The target is the minor tail protein, possibly just one domain of it.

Target sequence: MHYELMLSARKALATEYETRFMIAYENVEFTPPGDGSPWLKFDYAEVDTEYLSLDRKCVSYIGMIQVGIVFPPGYGTDRPRVLAKEIAQFFYDGKMLEHGYIYEGARVHKPLKSESGWILPIRFYVRIETKE

Starting binder sequence: GEEEENVEEIIRDMRMAFRSFAKNEEAYERFLSRQDPEERRLIKRAFERWKARREREEREGGQ

Predicted structure:
């Protein structure tokens, strides 16, 4: 179920944002835009499976999604902060995905200095319940 | 300071992922390896602080 959760979140991000931004994925060849445009970075981390019933027949899979807005030195933080708010609103608490849903709504962090200039992280959780 | 605020934000945001990382070093290392050095440093500090707090709470019954 983790793969399907990750794919559902990845598809939602790509469908909404791939025409506006280049998106970097784990273990996929990526070259940042040469024109200084901001780009997005997608990361997924598995969280432990939870049992929802005493008989252990109902199972909850949880994943953490991290979307990073990467922008160059001198770009300023205004546009990245606006984009981060937009992305966080898109991944609102309870939003249904192809598989699973947003469990905890997106939280926007402060911009951090990075090797590529700056990164503004956004983190949220996705969840799916299944019966065994 | 600002760094301490960042560490606390990371603890809040990643608390559930940290539960998995505590049980799965490979998953933790893989996630860290994909982060920029500065992010990596902050996440490592956050994880160690989160672990220390969890261990203390277990000894003290969550006081």
């Amino acid at each position: 179920m983790h793969y399907e959760l990750m794919l559902s979140a990845r598809k939602a991000l790509a469908t909404e944002y791939e025409t506006r931004f280049m998106i970097a994925y784990e273990n996929v060849e990526f070259t940042p835009p040469g024109d200084g445009s901001p780009w997005l970075k997608f990361d997924y981390a598995e969280v432990d499976t939870e049992y929802l019933s005493l008989d252990r027949k109902c199972v909850s899979y949880i994943g953490m999604i991290q979307v990073g807005i990467v922008f160059p030195p001198g770009y300023g933080t205004d546009r990245p902060r606006v984009l981060a708010k937009e992305i966080a609103q898109f991944f609102y608490d309870g939003k249904m995905l192809e598989h699973g849903y947003i469990y905890e709504g997106a939280r926007v962090h402060k911009p951090l200095k990075s090797e590529s200039g700056w990164i503004l992280p956004i983190r949220f959780y996705v969840r799916i319940e299944t019966k065994e | 300071g600002e760094e301490e605020e960042n560490v606390e934000e990371i603890i809040r945001d990643m608390r559930m992922a940290f539960r998995s990382f505590a049980k799965n070093e490979e998953a933790y290392e893989r996630f860290l390896s994909r982060q920029d050095p500065e992010e990596r440093r902050l996440i490592k500090r956050a994880f160690e602080r989160w672990k220390a707090r969890r261990e203390r709470e277990e000894r003290e019954g969550g006081q």

All structures and outcomes below are model predictions, and none has been checked by experiment.

The first design makes the change p.Phe21Asp in helix 1 of the binder, where the phenylalanine rests against the target's Ala45. It ranks far worse than the starting design, which stays the best so far. The model cannot place this variant on the target with confidence, so there are no new contacts to read. A likely cause is that a charged group, which is costly to take out of water, replaces a ring suited to a nonpolar spot.

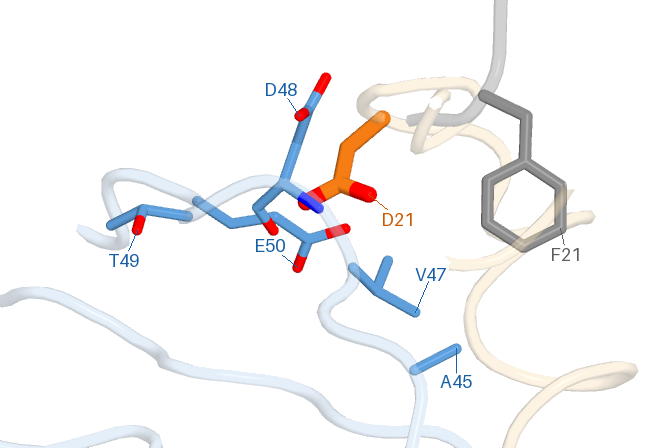
The p.Phe21Asp variant laid onto the earlier pose near target Ala45, Val47 and Asp48, with the old side chain gray, the new one orange and target residues blue. Each close-up shows one of several predicted models, with close polar atoms joined by dashes; the text counts only contacts that most of the models share.

Next is p.Met14Gln + p.Arg19Gln + p.Phe31Trp + p.Gln35Ala. In helix 1, Met14 lies against target Met64 and Arg123, and Arg19 forms a salt bridge with target Glu50. Phe31 in helix 2 covers the target's Ala45 and Met64, while Gln35, in the following loop, hydrogen-bonds to its Gln66. The combination is predicted to bind far worse and is dropped. Gln14 keeps the same neighbors and Trp31 spreads onto target Asp43, Tyr44 and Gln66, but positions 19 and 35 let go, and the binder's Phe21 leaves Ala45. Lost polar pairings and crowding by tryptophan are both plausible causes, though no single change can be blamed.

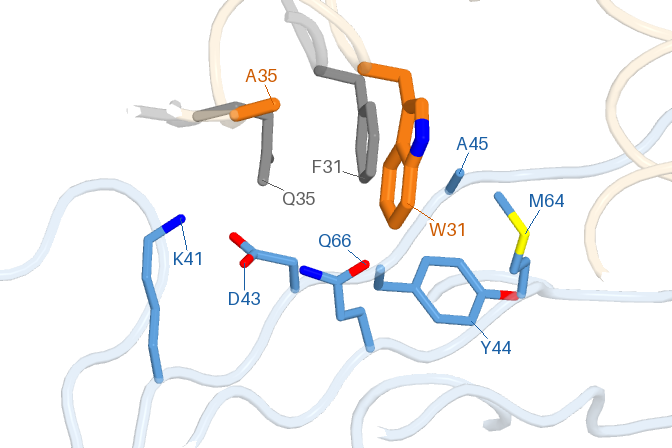
The p.Phe31Trp and p.Gln35Ala changes with target Asp43, Tyr44, Ala45, Met64 and Gln66.

In p.Met16Leu + p.Ala17Val + p.Ala27Lys + p.Glu39Asp, the first two changes sit in helix 1, where Met16 contacts target Val47, Ile62, Tyr103 and Tyr125, and Ala17 contacts target Met64. Ala27 in helix 2 has no lasting partner, and Glu39 in helix 3 only grazes the target around Leu112. This design ranks better and becomes the best design so far.

Leu16 gives up Ile62 but keeps the other neighbors and adds a backbone hydrogen bond to Tyr125, while Val17 extends to target Ala45 and Val47. Lys27 forms salt bridges with the target's Glu46 and Asp48, and Asp39 meets its Leu112 and pairs with its Arg123. Fuller nonpolar packing and complementary charges could both contribute, but their shares cannot be separated.

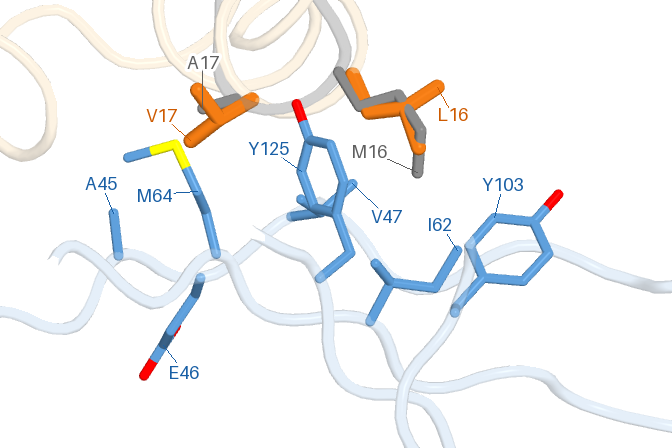
The p.Met16Leu and p.Ala17Val changes among target Ala45, Val47, Ile62, Met64, Tyr103 and Tyr125.

With those changes carried forward, p.Met14Phe replaces the binder methionine lying against target Met64 and Arg123. It is predicted to impair binding and is not kept. The ring has the same partners, but nearby contacts shift: the binder's Asp13 trades packing against target Arg107 for Arg123, and its Asp39 leaves target Leu112. A rigid ring may fit this space less easily than a flexible chain.

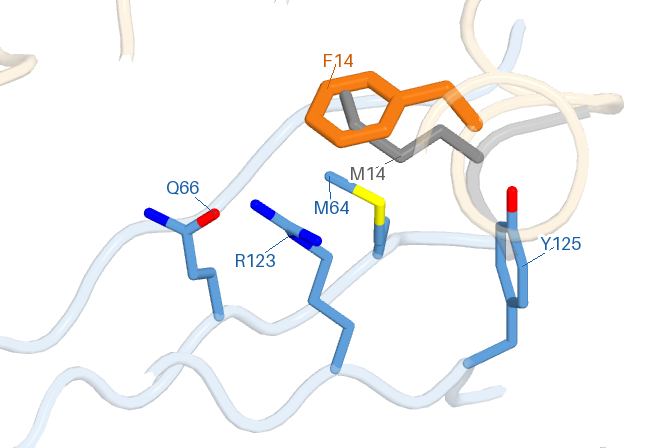
The p.Met14Phe change beside target Met64, Gln66, Arg123 and Tyr125.

Next door, p.Asp13Ala removes a binder side chain that lies against target Arg107 and His109 and hydrogen-bonds to the histidine. The ranking is about the same, so Asp13 stays. Alanine touches target Arg107 and Arg123 and preserves the backbone hydrogen bond to Tyr125, while the binder's Glu9 switches from target Lys110 to Arg107. That neighboring acid may compensate for the missing one.

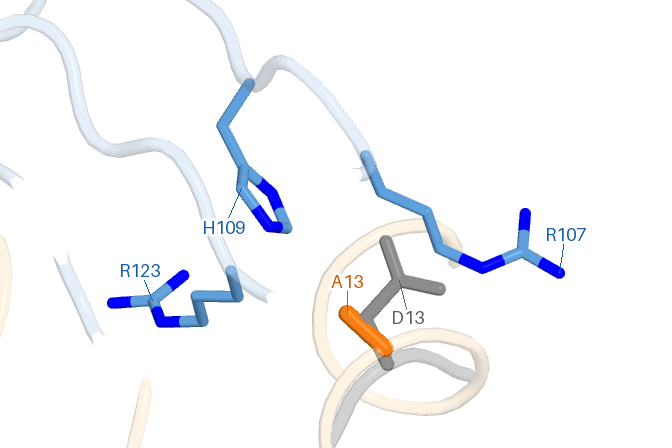
The p.Asp13Ala change with target Arg107, His109 and Arg123.

The change p.Arg15Lys shortens a basic residue in helix 1 that forms a salt bridge with target Glu104. Predicted binding is essentially unchanged, and the arginine is retained. Lysine loses the bridge and only brushes target Tyr125, which suggests that this particular pairing adds little.

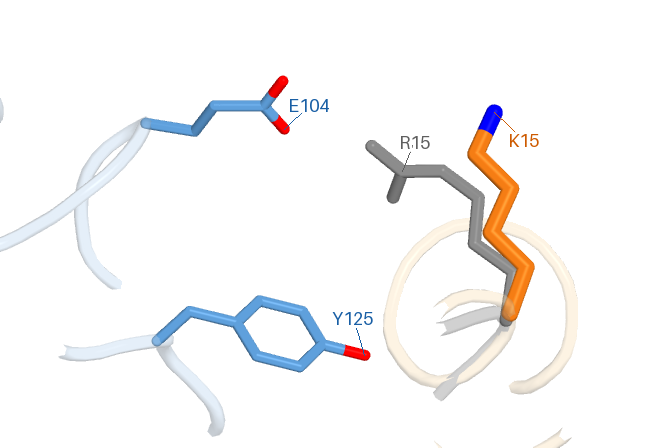
The p.Arg15Lys change near target Glu104 and Tyr125.

In the loop after helix 2, p.Gln35Arg replaces the binder's hydrogen-bond partner for target Gln66. This design ranks level with the best so far and is not adopted. Arginine forms a salt bridge with target Asp43 but also approaches the positive Lys41, and the binder's Asp39 takes over the bond to Gln66. Attraction and repulsion may roughly cancel.

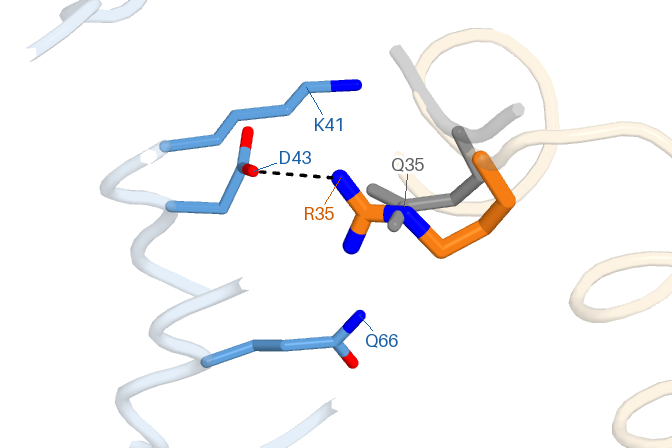
The p.Gln35Arg change among target Lys41, Asp43 and Gln66.

Moving to helix 3, p.Leu42Lys alters a binder leucine that sits against the target's Leu112. It is predicted to destabilize the complex, so leucine stays. Lysine still reaches Leu112, and farther away the binder's Glu9 loses its bridge to target Lys110. Lysine is probably a poorer partner for a nonpolar side chain, especially in a target loop that already carries Lys110 and Lys113.

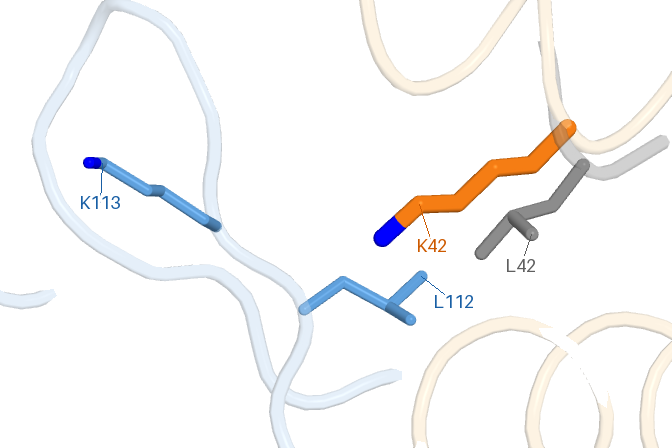
The p.Leu42Lys change beside target Leu112 and Lys113.

Early in helix 1, p.Asn6Glu puts an acid where the binder's asparagine touches target Lys110. The design ranks worse and is set aside. Rather than pairing with the lysine, Glu6 lies against target His109 and hydrogen-bonds to it, and the bridge from binder Glu9 to Lys110 disappears. That bridge also went without penalty in p.Asp13Ala, so the contacts do not fully explain the result.

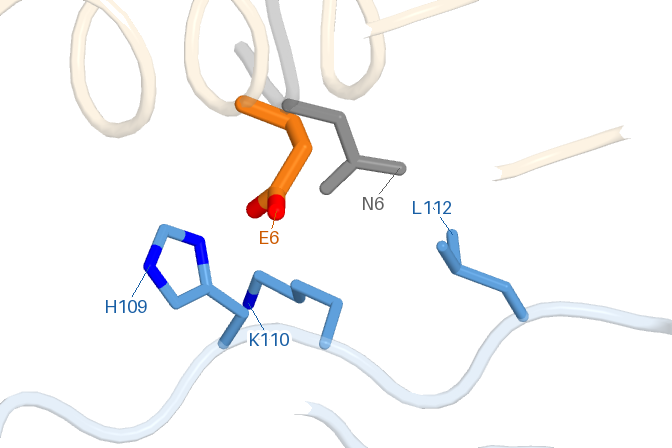
The p.Asn6Glu change with target His109, Lys110 and Leu112.

The change p.Pro37Gly falls in the loop before helix 3, where the proline has no persistent target contact in the best design so far. It is predicted to stabilize the complex, and this becomes the new best design so far. Glycine itself only skims target Lys113 and Ser114, but its neighbors engage: binder Asp36 hydrogen-bonds to the backbone of target Glu115, and binder Glu38 makes a backbone-to-backbone bond with Lys113. Proline restricts backbone angles whereas glycine permits many, so the loop can probably now settle against the target.

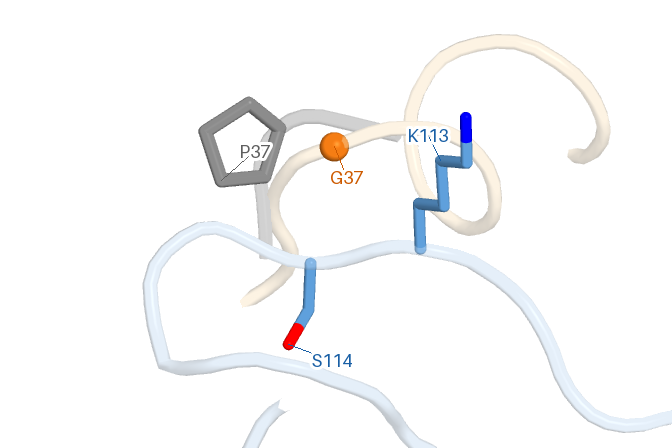
The p.Pro37Gly change next to target Lys113 and Ser114.

On that background, p.Arg34Gly removes a side chain at the end of helix 2 that lies against target Glu26 and forms a salt bridge with Asp43. The ranking hardly moves, and Arg34 is kept. Only the position's backbone hydrogen bond to target Lys41 survives. The arginine's contacts apparently add little, perhaps because water competes well for these charged groups.

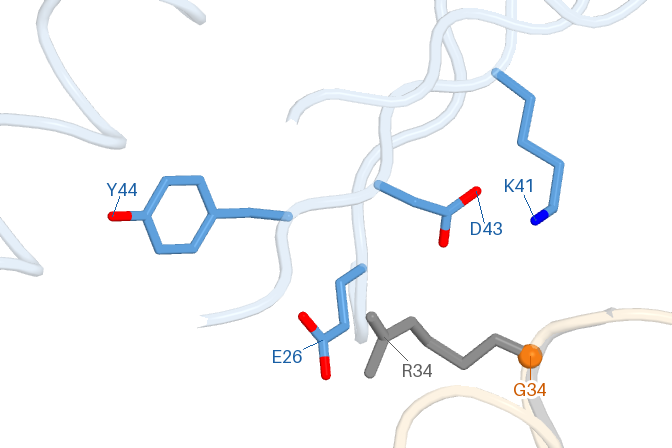
The p.Arg34Gly change with target Glu26, Lys41, Asp43 and Tyr44.

With p.Phe31Leu, a smaller nonpolar group replaces the binder ring covering target Ala45 and Met64. The design is predicted to bind about as well, and is not carried forward. Leucine makes only glancing contact with those residues and with target Asp43, so close packing by a ring seems dispensable here.

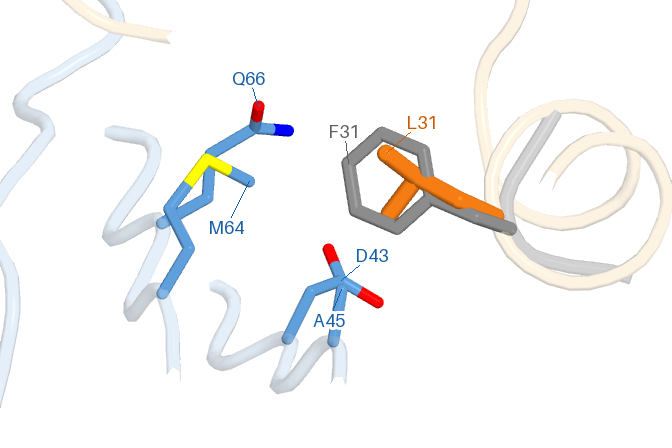
The p.Phe31Leu change over target Asp43, Ala45, Met64 and Gln66.

Another design combines p.Asp13Tyr + p.Ser20Phe + p.Arg34Trp + p.Gln35Arg. Binder Asp13 engages target Arg107 and His109, and Ser20, also in helix 1, touches target Val47 and hydrogen-bonds to both the backbone and side chain of Asp48. Arg34 contacts the target's Glu26, Lys41 and Asp43, and Gln35 its Gln66. The result ranks far worse and is discarded.

The new rings all find partners: Tyr13 reaches target Met64, Arg123 and Tyr125, Phe20 lies along Glu46 to Asp48, and Trp34 spreads onto Tyr25. Arg35 pairs with target Asp43. However, the serine's hydrogen bonds are gone, as are the bonds from binder Arg15 to target Glu104 and from Leu16 to Tyr125. Since p.Gln35Arg was neutral alone on an earlier background, the added bulk is the likelier cause, though which ring matters is unresolved.

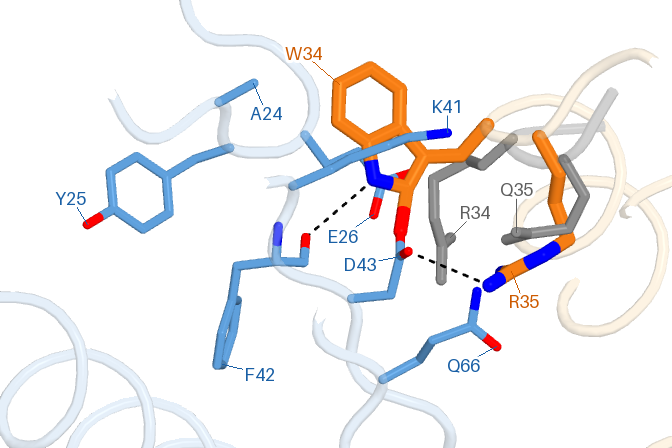
The p.Arg34Trp and p.Gln35Arg changes with target Tyr25, Glu26, Lys41, Phe42, Asp43 and Gln66.

The change p.Phe31Tyr adds a hydroxyl to the binder ring that rests on target Ala45 and Met64. It is expected neither to help nor to hurt, and phenylalanine remains. Tyrosine keeps Met64, loses Ala45 and hydrogen-bonds to target Gln66. Together with the leucine result, this suggests a position that accepts several largely nonpolar side chains.

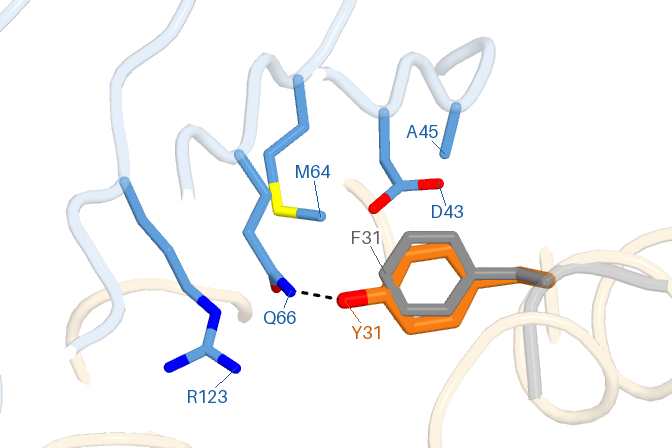
The p.Phe31Tyr change among target Asp43, Ala45, Met64, Gln66 and Arg123.

In p.Arg15Lys + p.Lys23Pro + p.Arg30Val + p.Phe31Ser, helix 1 gives up Arg15 and Lys23, which pair with target Glu104 and Asp48 respectively. Helix 2 gives up Arg30, which grazes target Glu26, and Phe31, which covers Ala45 and Met64. The set is predicted to impair binding severely and is dropped. No reliable bound arrangement emerges. Proline can disrupt a helix and serine offers little nonpolar surface, making both more suspect than the previously tolerated Lys15, but neither is tested alone.

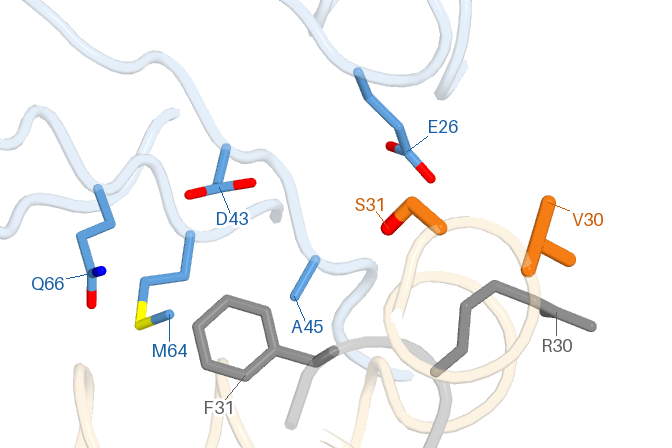
The p.Phe31Ser and p.Arg30Val changes, with the variant laid onto the earlier pose near target Glu26, Asp43, Ala45, Met64 and Gln66.

Back in helix 1, p.Val17Asn makes a polar residue of the binder valine that nestles against target Ala45, Val47 and Met64. It ranks about even with the best design so far, which keeps valine. Asparagine hydrogen-bonds to the backbone of Ala45, while binder Phe21 slips off that residue and Lys27 loses its bridge to target Glu46. The new bond may offset the lost packing, which cautions against crediting valine alone for the earlier gain.

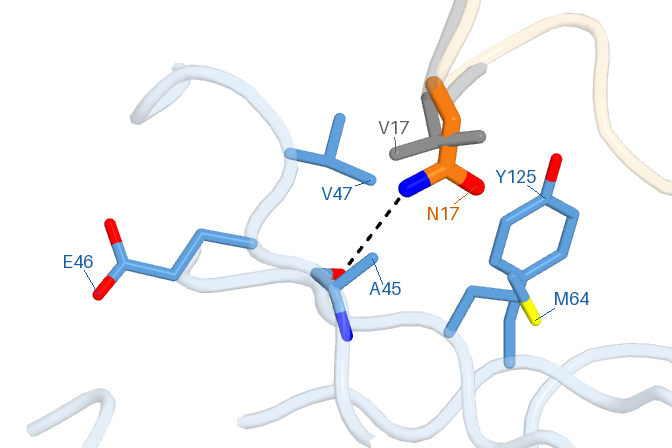
The p.Val17Asn change with target Ala45, Glu46, Val47, Met64 and Tyr125.

The change p.Glu9Pro replaces the helix 1 glutamate that forms a salt bridge with target Lys110. Predicted binding stays much the same, and the change is not kept. Proline only grazes target His109, and binder Asp13 loses its bridge to target Arg107. These charge pairs appear expendable, though the contacts do not explain why proline is tolerated within the helix.

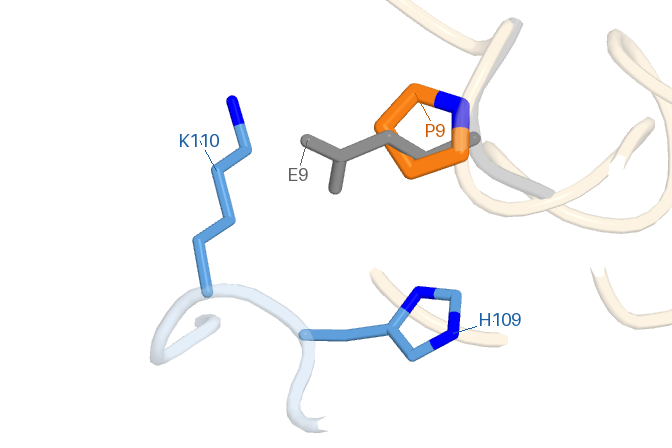
The p.Glu9Pro change near target His109 and Lys110.

In the binder's loop, p.Gly37Leu adds a side chain where glycine lightly touches target Lys113 and Ser114. This is expected to hurt, so glycine stays. Leucine lies against target Glu115, while binder Asp36 shifts toward Ser114 and loses its hydrogen bond to the Glu115 backbone. With both proline and leucine ranking below glycine, the position seems to benefit from small size or backbone freedom.

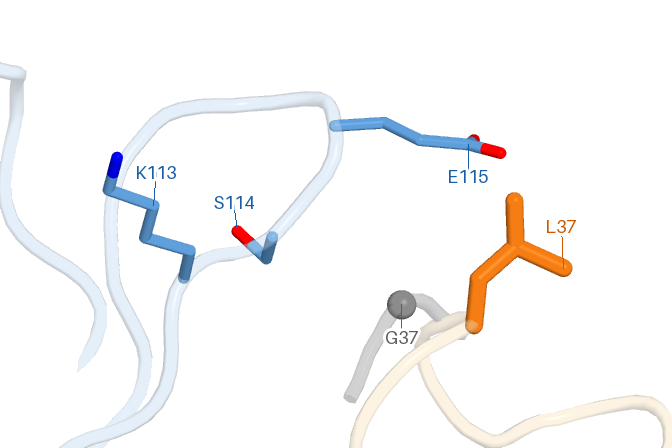
The p.Gly37Leu change beside target Lys113, Ser114 and Glu115.

In helix 2, p.Arg30Trp replaces a binder arginine that just brushes target Glu26. The ranking shows no real difference, and the arginine is retained. Tryptophan makes equally faint contact, suggesting that this position is too peripheral to matter much.

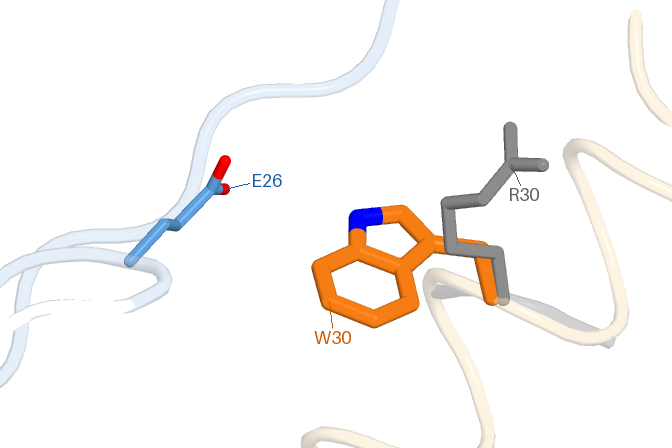
The p.Arg30Trp change near target Glu26.

The best design overall is p.Met16Leu + p.Ala17Val + p.Ala27Lys + p.Pro37Gly + p.Glu39Asp. It ranks better than the start, and its interface is predicted with confidence.

Final binder sequence: GEEEENVEEIIRDMRLVFRSFAKNEEKYERFLSRQDGEDRRLIKRAFERWKARREREEREGGQ

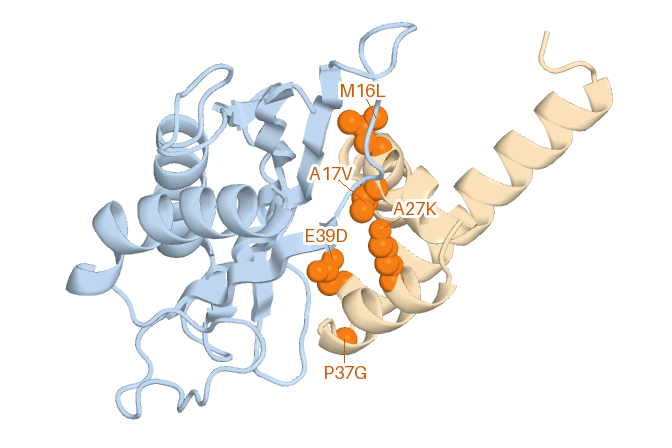
The whole final complex, with the target pale blue, the binder pale orange and side chains that differ from the start as orange spheres.

The predictions favor a binder that covers the target's Ala45, Val47, Met64, Tyr103 and Tyr125 with well-fitting, mostly nonpolar side chains. Binder Met14, Leu16, Val17, Phe21 and Phe31 do this job. Methionine is preferred to phenylalanine at 14, and phenylalanine strongly preferred to aspartate at 21, whereas 17 tolerates asparagine and 31 tolerates leucine or tyrosine. At the target's Leu112 to Glu115 loop, they favor leucine at binder position 42 and glycine at 37, which appears to let neighboring residues bond to the target backbone.

Around that core, the best design sets binder Arg19, Lys23 and Lys27 against the target's acidic Glu46, Asp48 and Glu50, Ser20 against Asp48, and Asp39 against Arg123. None of these is tested alone, and the side-chain pairings at binder positions 9, 13, 15 and 34 can each be lost with little predicted cost. The predictions argue against charge at the nonpolar contacts at 21 and 42, glutamate at 6, proline or leucine at 37, and several large rings added at once, since touching more of the target does not by itself improve predicted binding.